The target is a bacterial SnoaL-like domain-containing protein: MTVPTGPGDLAAVVDRLAIDDVLSSYAAGLDAQDWRLWRSIFVPEVVFDMQSVHGRPPVLEEIDKTVSVIRVQFAGFRATQHVIVNRRHTIEGDRAQVLATMQAWHWFDERCYTMFGYYDDKLVRTAEGWRLAEVQLNLTRTDGDPAVMKDAWRRGKELIANV

The starting binder is a 120-residue nanobody: QVQLQESGGGLVQPGGSLRLSCAASGLSFAIYIRSWYRQAPGKERELVATTVTGTDFKQYADSVKGRFTISRDNAKNTVSLQMNSLKPEDTAVYYCNLRVFRGGSKLHYWGQGTQVTVSS

Folding the sequences together gives this model.
Amino acid sequence: MTVPTGPGDLAAVVDRLAIDDVLSSYAAGLDAQDWRLWRSIFVPEVVFDMQSVHGRPPVLEEIDKTVSVIRVQFAGFRATQHVIVNRRHTIEGDRAQVLATMQAWHWFDERCYTMFGYYDDKLVRTAEGWRLAEVQLNLTRTDGDPAVMKDAWRRGKELIANV
Amino acid sequence: QVQLQESGGGLVQPGGSLRLSCAASGLSFAIYIRSWYRQAPGKERELVATTVTGTDFKQYADSVKGRFTISRDNAKNTVSLQMNSLKPEDTAVYYCNLRVFRGGSKLHYWGQGTQVTVSS
């Protein structure tokens, strides 16, 4: 890794740090259930490619709809923890791609479901900073009881309906 | 000022092909959602195909899957719709659409439309 020596090199470093902050906020927003923070890291319509999870093709989705759905499921977990590391950036002008290792624990009471894999994400530079335009999750392995995910969804629906 | 210009419409026999193009000018946005819509007489405008710049994403209406292909030429700011195996039901005015995001708001831009007529 070379030390930056001019304005162009410094801009690339600033961009890498800013993109890393977006990915950190992705994890922090989910685990703290801070939906304002989590929503803020996306463009208004986002490509979600979760084919490795459920076999269905990628979708273009309003981010507010995505938040309204996942906040229900997350309300049903006892806890979650997302770790996003080993980031590798490709930055070209106002567009970026990031490969990042991910591991995520999901607890329903004492049961845990763990996902292992990596993100292959795409970002764009906006007037307000870098934002996620595509999230691609590539699962390589899972461990524990997958019913945790369904149980969290069911309990979350019950909890939101009583509010 | 963003302007969109469609071309490539016309009259074609069933089973034929046409290629629509939409050139865009005045773009200053980082991301563009490019879509084709169509409107047949007496019907509501319907989404036909969508692509997102900066991604490989493509999505099609069920009625055109396997027959239509959306593509981009980013250097020319052009999106195209290759329409194969055309049917009379595909007869419509086709509009290109551009969606962009500014300050959290979505902005839509529309072309004037190009007529596609499929008849013997």
């Amino acid at each position: 890794m070379t030390v930056p020596t001019g304005p162009g090199d410094l801009a690339a470093v600033v961009d890498r740090l800013a993109i890393d902050d977006v990915l950190s906020s992705y994890a922090a927003g989910l685990d703290a259930q801070d939906w304002r923070l989590w929503r803020s890291i996306f463009v208004p319509e986002v490509v979600f490619d979760m084919q490795s999870v459920h076999g269905r093709p990628p979708v273009l989705e309003e981010i507010d709809k995505t938040v309204s759905v996942i906040r229900v499921q997350f309300a049903g977990f006892r806890a979650t923890q997302h770790v996003i590391v080993n980031r590798r950036h490709t930055i070209e002008g106002d567009r970026a791609q990031v490969l990042a290792t991910m591991q995520a624990w999901h607890w329903f009471d004492e049961r845990c479901y763990t996902m292992f894999g990596y993100y292959d994400d795409k970002l764009v530079r906006t007037a307000e900073g870098w934002r996620l335009a595509e999230v691609q999750l590539n699962l390589t392995r899972t461990d524990g009881d997958p019913a945790v995910m369904k149980d969290a969804w069911r309990r979350g629906k019950e909890l939101i309906a009583n509010v | 000022q963003v302007q969109l210009q469609e071309s490539g419409g016309g009259l074609v026999q069933p089973g034929g092909s046409l290629r629509l193009s939409c050139a865009a000018s005045g773009l200053s946005f980082a991301i563009y959602i490019r879509s084709w819509y169509r409107q047949a007489p007496g019907k509501e405008r319907e989404l036909v195909a969508t692509t997102v710049t900066g991604t490989d994403f493509k999505q099609y209406a069920d009625s055109v899957k396997g027959r239509f292909t959306i593509s981009r030429d980013n250097a020319k700011n052009t999106v195209s719709l290759q329409m194969n195996s055309l049917k009379p039901e595909d007869t419509a005015v086709y509009y290109c659409n551009l969606r962009v995001f500014r300050g959290g708001s979505k902005l839509h831009y529309w072309g004037q439309g190009t007529q596609v007529t499929v008849s013997s």

The site lies mostly on the target's strands and nearby loops, where nonpolar Val43, Val47, Leu60 and Val124 sit among acidic Glu45, Glu62 and Glu134. The nanobody meets it with all three binding loops, CDR1, CDR2 and CDR3. Residues are numbered sequentially along each chain, not by an antibody scheme.

Every structure and outcome here is computed, not measured. Each mutant is built on the current lead and compared with it.

## Mutant 1: I31L

The binder's Ile31, in CDR1, rests against the target's Val124. With leucine there, the design performs about the same in silico, so the starting sequence stays. Leu31 keeps that contact, as might be expected of a similar side chain, while the binder's Lys106 stops packing against Glu45.

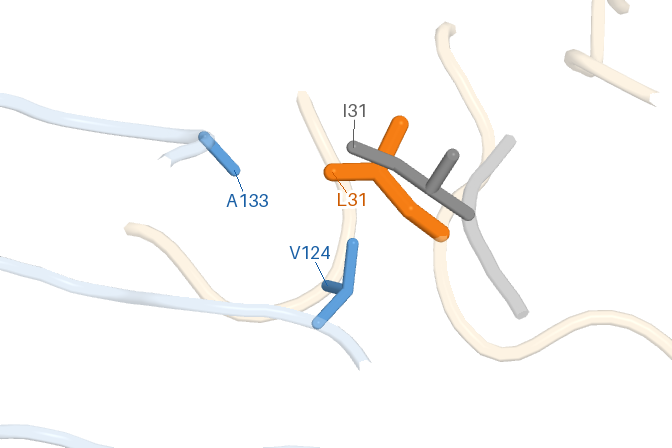
I31L beside Val124 and Ala133, with the old side chain gray, the new one orange and target residues blue. These views use one predicted model apiece and draw its polar contacts as dashes; the description keeps to bonds found in a majority of the models.

## Mutant 2: A30P

Next door in CDR1, Ala30 only grazes the target's Arg125. The proline mutant is more likely to bind, by the model, and becomes the current lead. Pro30 makes no consistent contact, so contacts don't explain the gain. Proline may stiffen the loop in a useful shape.

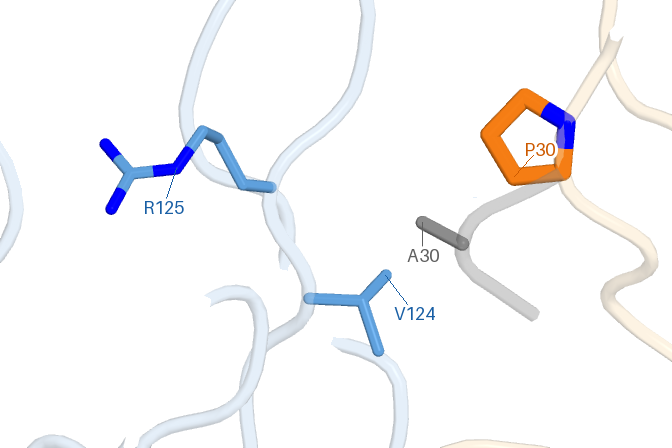
A30P near the target's Val124 and Arg125.

## Mutant 3: G104L

Gly104 in CDR3 brushes the target's Arg39 and Glu128. Leucine here underperforms in silico and is dropped. It does lie against Arg39, but a greasy side chain may be a poor match for these charged surroundings.

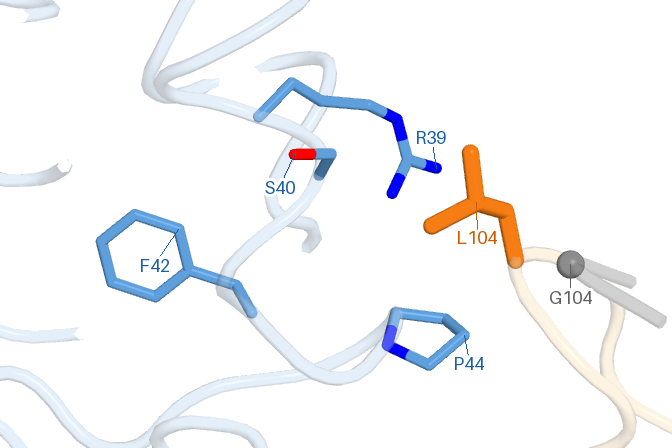
G104L with the target's Arg39, Ser40, Phe42 and Pro44.

## Mutant 4: Y32D and F57W

In the current lead, CDR1's Tyr32 contacts the target's Val124 and Thr126, while CDR2's Phe57 covers Val47, Pro58, Val59 and Leu60. By the model, the double mutant is far less likely to bind, and it is discarded. It cannot be placed reliably on the target. A charge near Val124 or an oversized ring at 57 could be responsible.

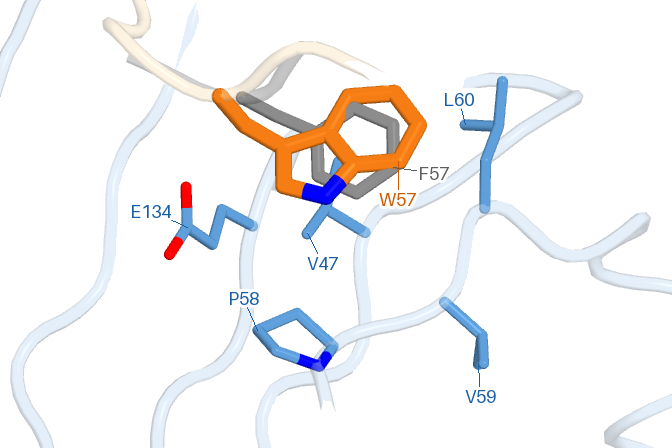
F57W overlaid on the earlier design's pose, near the target's Val47, Pro58, Val59 and Leu60.

## Mutant 5: V52S, G54S and F101N

In CDR2, Val52 touches the target's Val47 and Leu60, and Gly54 skims Arg95, Lys122 and Val124. CDR3's Phe101 lies against Pro44 and Thr126. This mutant underperforms badly in silico and is set aside. No dependable binding arrangement emerges. Losing two nonpolar side chains is a plausible cause, though no single change can be blamed.

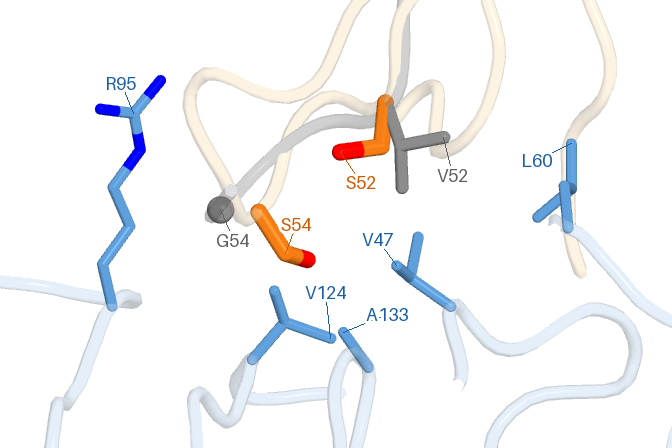
G54S and V52S overlaid on the earlier design's pose, near the target's Val47, Leu60, Arg95 and Val124.

## Mutant 6: K106H

CDR3's Lys106 forms salt bridges with the target's Glu45 and Glu62. Histidine makes binding less likely, by the model, so lysine stays. His106 touches Pro44 and hydrogen-bonds to Glu45, and the binder's Phe29 picks up Ala127. The bridges are gone, however, probably because histidine is shorter and mostly uncharged.

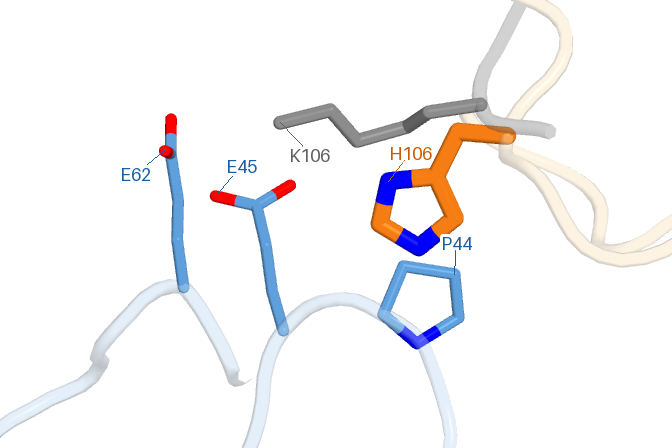
K106H with the target's Pro44, Glu45 and Glu62.

## Mutant 7: F101Y

This change adds a hydroxyl to the binder's Phe101, which sits against the target's Pro44 and Thr126. The result is roughly a tie in silico, and the current lead stands. Tyr101 keeps Pro44 and trades Thr126 for a hydrogen bond to Glu45, apparently an even exchange.

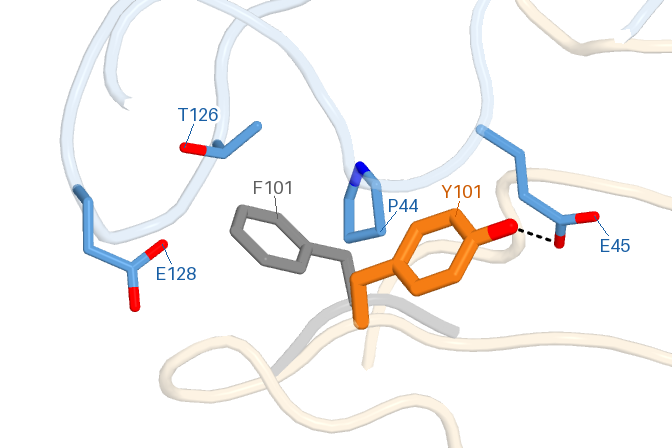
F101Y with the target's Pro44, Glu45, Thr126 and Glu128.

## Mutant 8: V52M, R99Y and G104N

The binder's Val52 contacts Val47 and Leu60, its CDR3 residue Arg99 forms a salt bridge with Glu45, and its Gly104 grazes Arg39 and Glu128. Together the changes underperform in silico, and the mutant is dropped.

Met52 shifts to the target's Ala133, Tyr99 leans on Glu45 without a charge to pair with it, and Asn104 finds no lasting partner. The binder's Thr55, Gly103 and Lys106 also lose contacts. The missing salt bridge is one suspect among several.

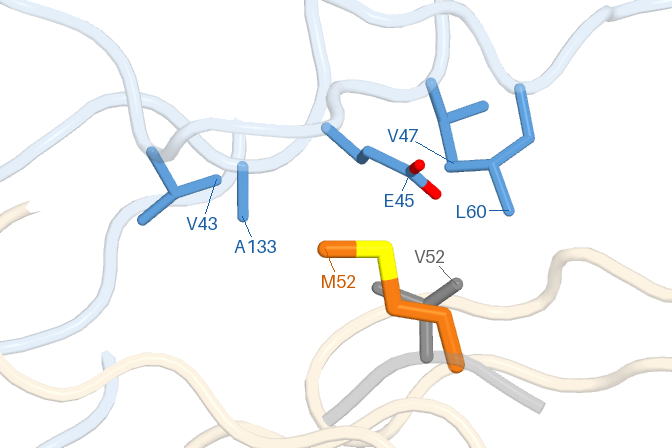
V52M with the target's Val47, Leu60 and Ala133.

## Mutant 9: I31L and T55S

In the current lead, Ile31 no longer has a stable contact, while CDR2's Thr55 sits against the target's Lys122, Ala133 and Glu134. The pair outperforms in silico, and both changes carry forward.

Leu31 reaches the target's Val43 and Val124, and Ser55 hydrogen-bonds to Glu134. The binder's Pro30 backbone bonds to Arg95, and its Arg99 and Phe101 settle against Glu45, although Val52 lets go of Val47 and Gly103 of Glu128. I31L was neutral earlier, but that was before Pro30, so either change may contribute.

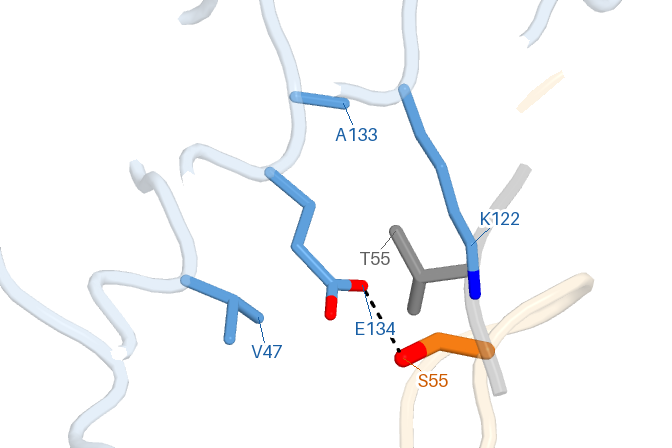
T55S with the target's Lys122, Ala133 and Glu134.

## Mutant 10: F101I

The binder's Phe101 now spans the target's Val43, Pro44 and Glu45. The isoleucine mutant is less likely to bind, by the model, and is not kept. Ile101 misses Val43, and the binder's Arg99 stops packing against Glu45. A smaller, branched side chain probably covers this stretch less well than a ring.

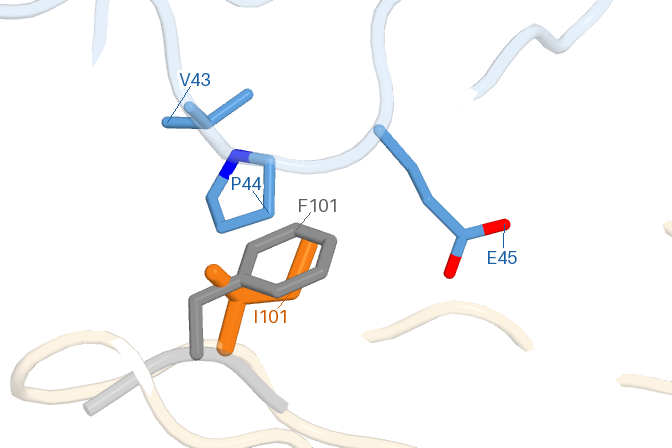
F101I with the target's Val43, Pro44 and Glu45.

## Mutant 11: T53S, G104N and S105T

These binder positions lie at the fringe: Thr53 grazes the target's Arg95, Gly104 brushes Pro44, and Ser105 has no regular partner. The mutant outperforms in silico and becomes the current lead.

Asn104 hydrogen-bonds to Arg39 on a target helix, while Ser53 and Thr105 engage no more than their predecessors. The binder's Leu31 adds Ala133, and its Arg99 loses packing against Glu45. The new bond may help, but its effect is not isolated, and Asn104 did not form it in mutant 8.

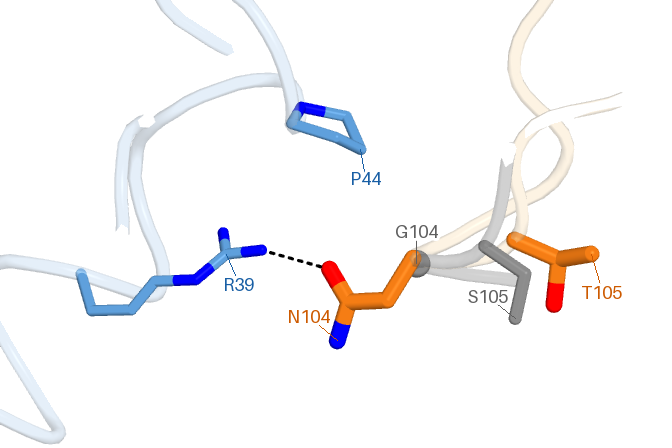
G104N and S105T near the target's Arg39 and Pro44.

## Mutant 12: F57Q

The binder's Phe57 still covers the target's Val47 and Pro58 through Leu60. With glutamine, the model finds binding far less likely, so the ring stays. The mutant has no trustworthy docked structure, which suggests that a polar amide cannot replace phenylalanine on this nonpolar patch.

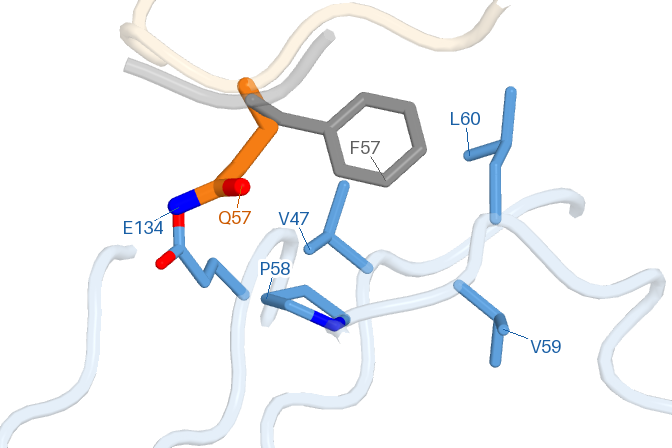
F57Q with the target's Val47, Pro58, Val59 and Leu60.

## Mutant 13: F101I

Isoleucine returns on the updated lead, where Phe101 still spans the target's Val43, Pro44 and Glu45. It underperforms by a wide margin in silico and is discarded. This time Ile101 misses Glu45. The binder's Asn104 switches from Arg39 to Glu128 and its Lys106 gains Pro44, while Leu31 and Gly54 lose their contacts with Ala133 and Lys122, respectively. The ring may help seat the whole interface.

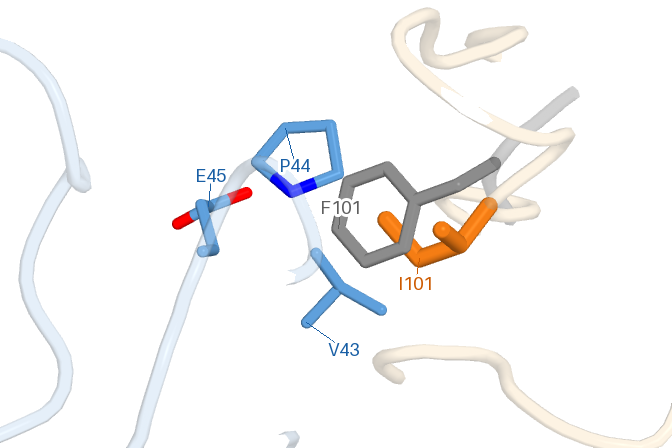
F101I beside the target's Val43, Pro44 and Glu45.

## Mutant 14: T50I

CDR2's Thr50 only just reaches the target's Leu60. The isoleucine mutant is about as likely to bind, by the model, and is not adopted. Ile50 sits against Leu60 and the binder's Val52 regains Val47, yet the added contacts bring no clear predicted benefit.

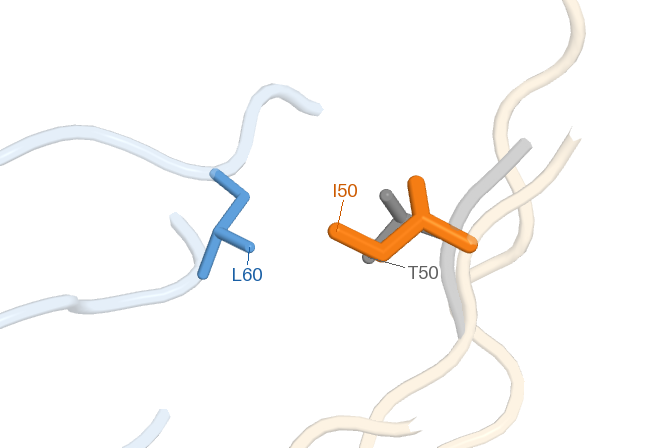
T50I beside the target's Leu60.

## Mutant 15: S55K

The binder's Ser55 hydrogen-bonds to the target's Glu134. Lysine there underperforms heavily in silico, and serine stays.

Lys55 does form a salt bridge with Glu134, and CDR3 gains contacts with Glu45, Thr126 and Arg131. But the binder's Pro30 loses Val124, Leu31 loses Ala133, and Gly54 loses its backbone bond to Lys122. A long, positive side chain near the target's Lys122 may push this side of the nanobody out of place.

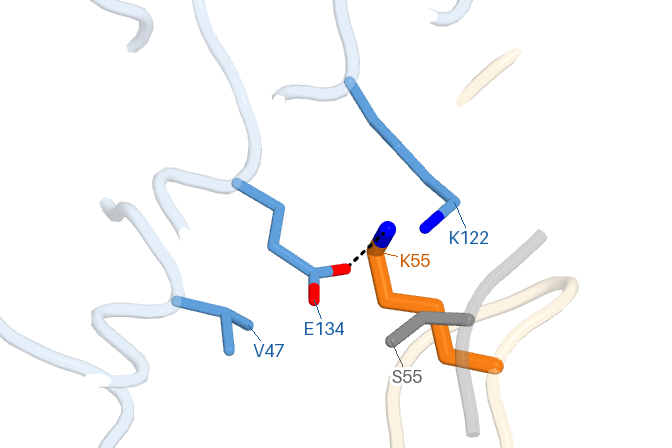
S55K with the target's Val47, Lys122 and Glu134.

## Mutant 16: F101I and N104S

In CDR3, Phe101 covers the target's Val43 through Glu45, and Asn104 bonds to Arg39. The mutant is less likely to bind, by the model, so neither change is kept. Ile101 again misses Glu45, Ser104 hydrogen-bonds to Glu128, and the binder's Arg99 regains packing against Glu45. The setback is smaller than in mutant 13, hinting that serine partly offsets the missing ring.

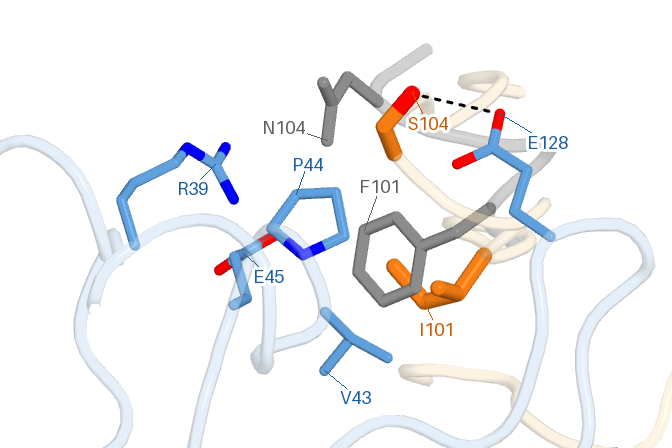
F101I and N104S with the target's Arg39, Val43, Pro44, Glu45 and Glu128.

## What this target wants

The best design is mutant 11, which carries A30P, I31L, T53S, T55S, G104N and S105T. It far outperforms the start in silico, and its interface is predicted with confidence.

Its sequence is: QVQLQESGGGLVQPGGSLRLSCAASGLSFPLYIRSWYRQAPGKERELVATTVSGSDFKQYADSVKGRFTISRDNAKNTVSLQMNSLKPEDTAVYYCNLRVFRGNTKLHYWGQGTQVTVSS

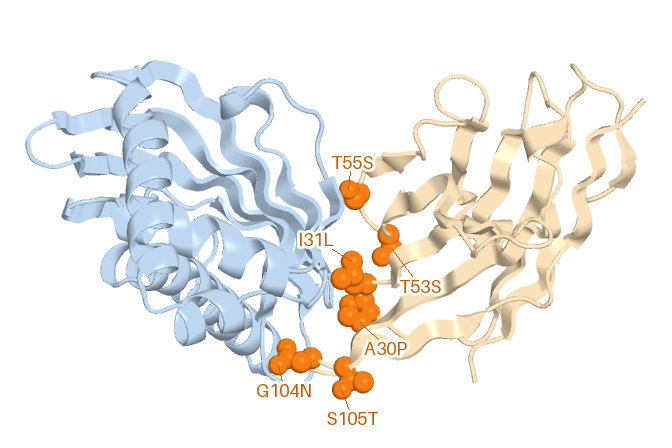
The final complex, with the target pale blue, the binder pale orange and side chains that differ from the start as orange spheres.

The predictions favor aromatic anchors on the binder: Phe57 over the target's Val47 and Pro58 through Leu60, and phenylalanine or tyrosine at 101 against Pro44. The binder's Leu31, Ile33 and Val52 add nonpolar cover around Val124 and Leu60. Long, positive side chains at binder positions 99 and 106 suit the acidic patch of Glu45 and Glu62, though only 106 was changed alone.

Around that core, the model favors proline at binder position 30. Small polar residues also appear to fit, with Ser55 facing the target's Glu134 and Asn104 facing Arg39, although both arrived with other changes.

The predictions argue against giving up either ring or either positive charge, and against leucine at 104 or lysine at 55. Even a new salt bridge can leave a design worse off in silico when contacts around it are lost.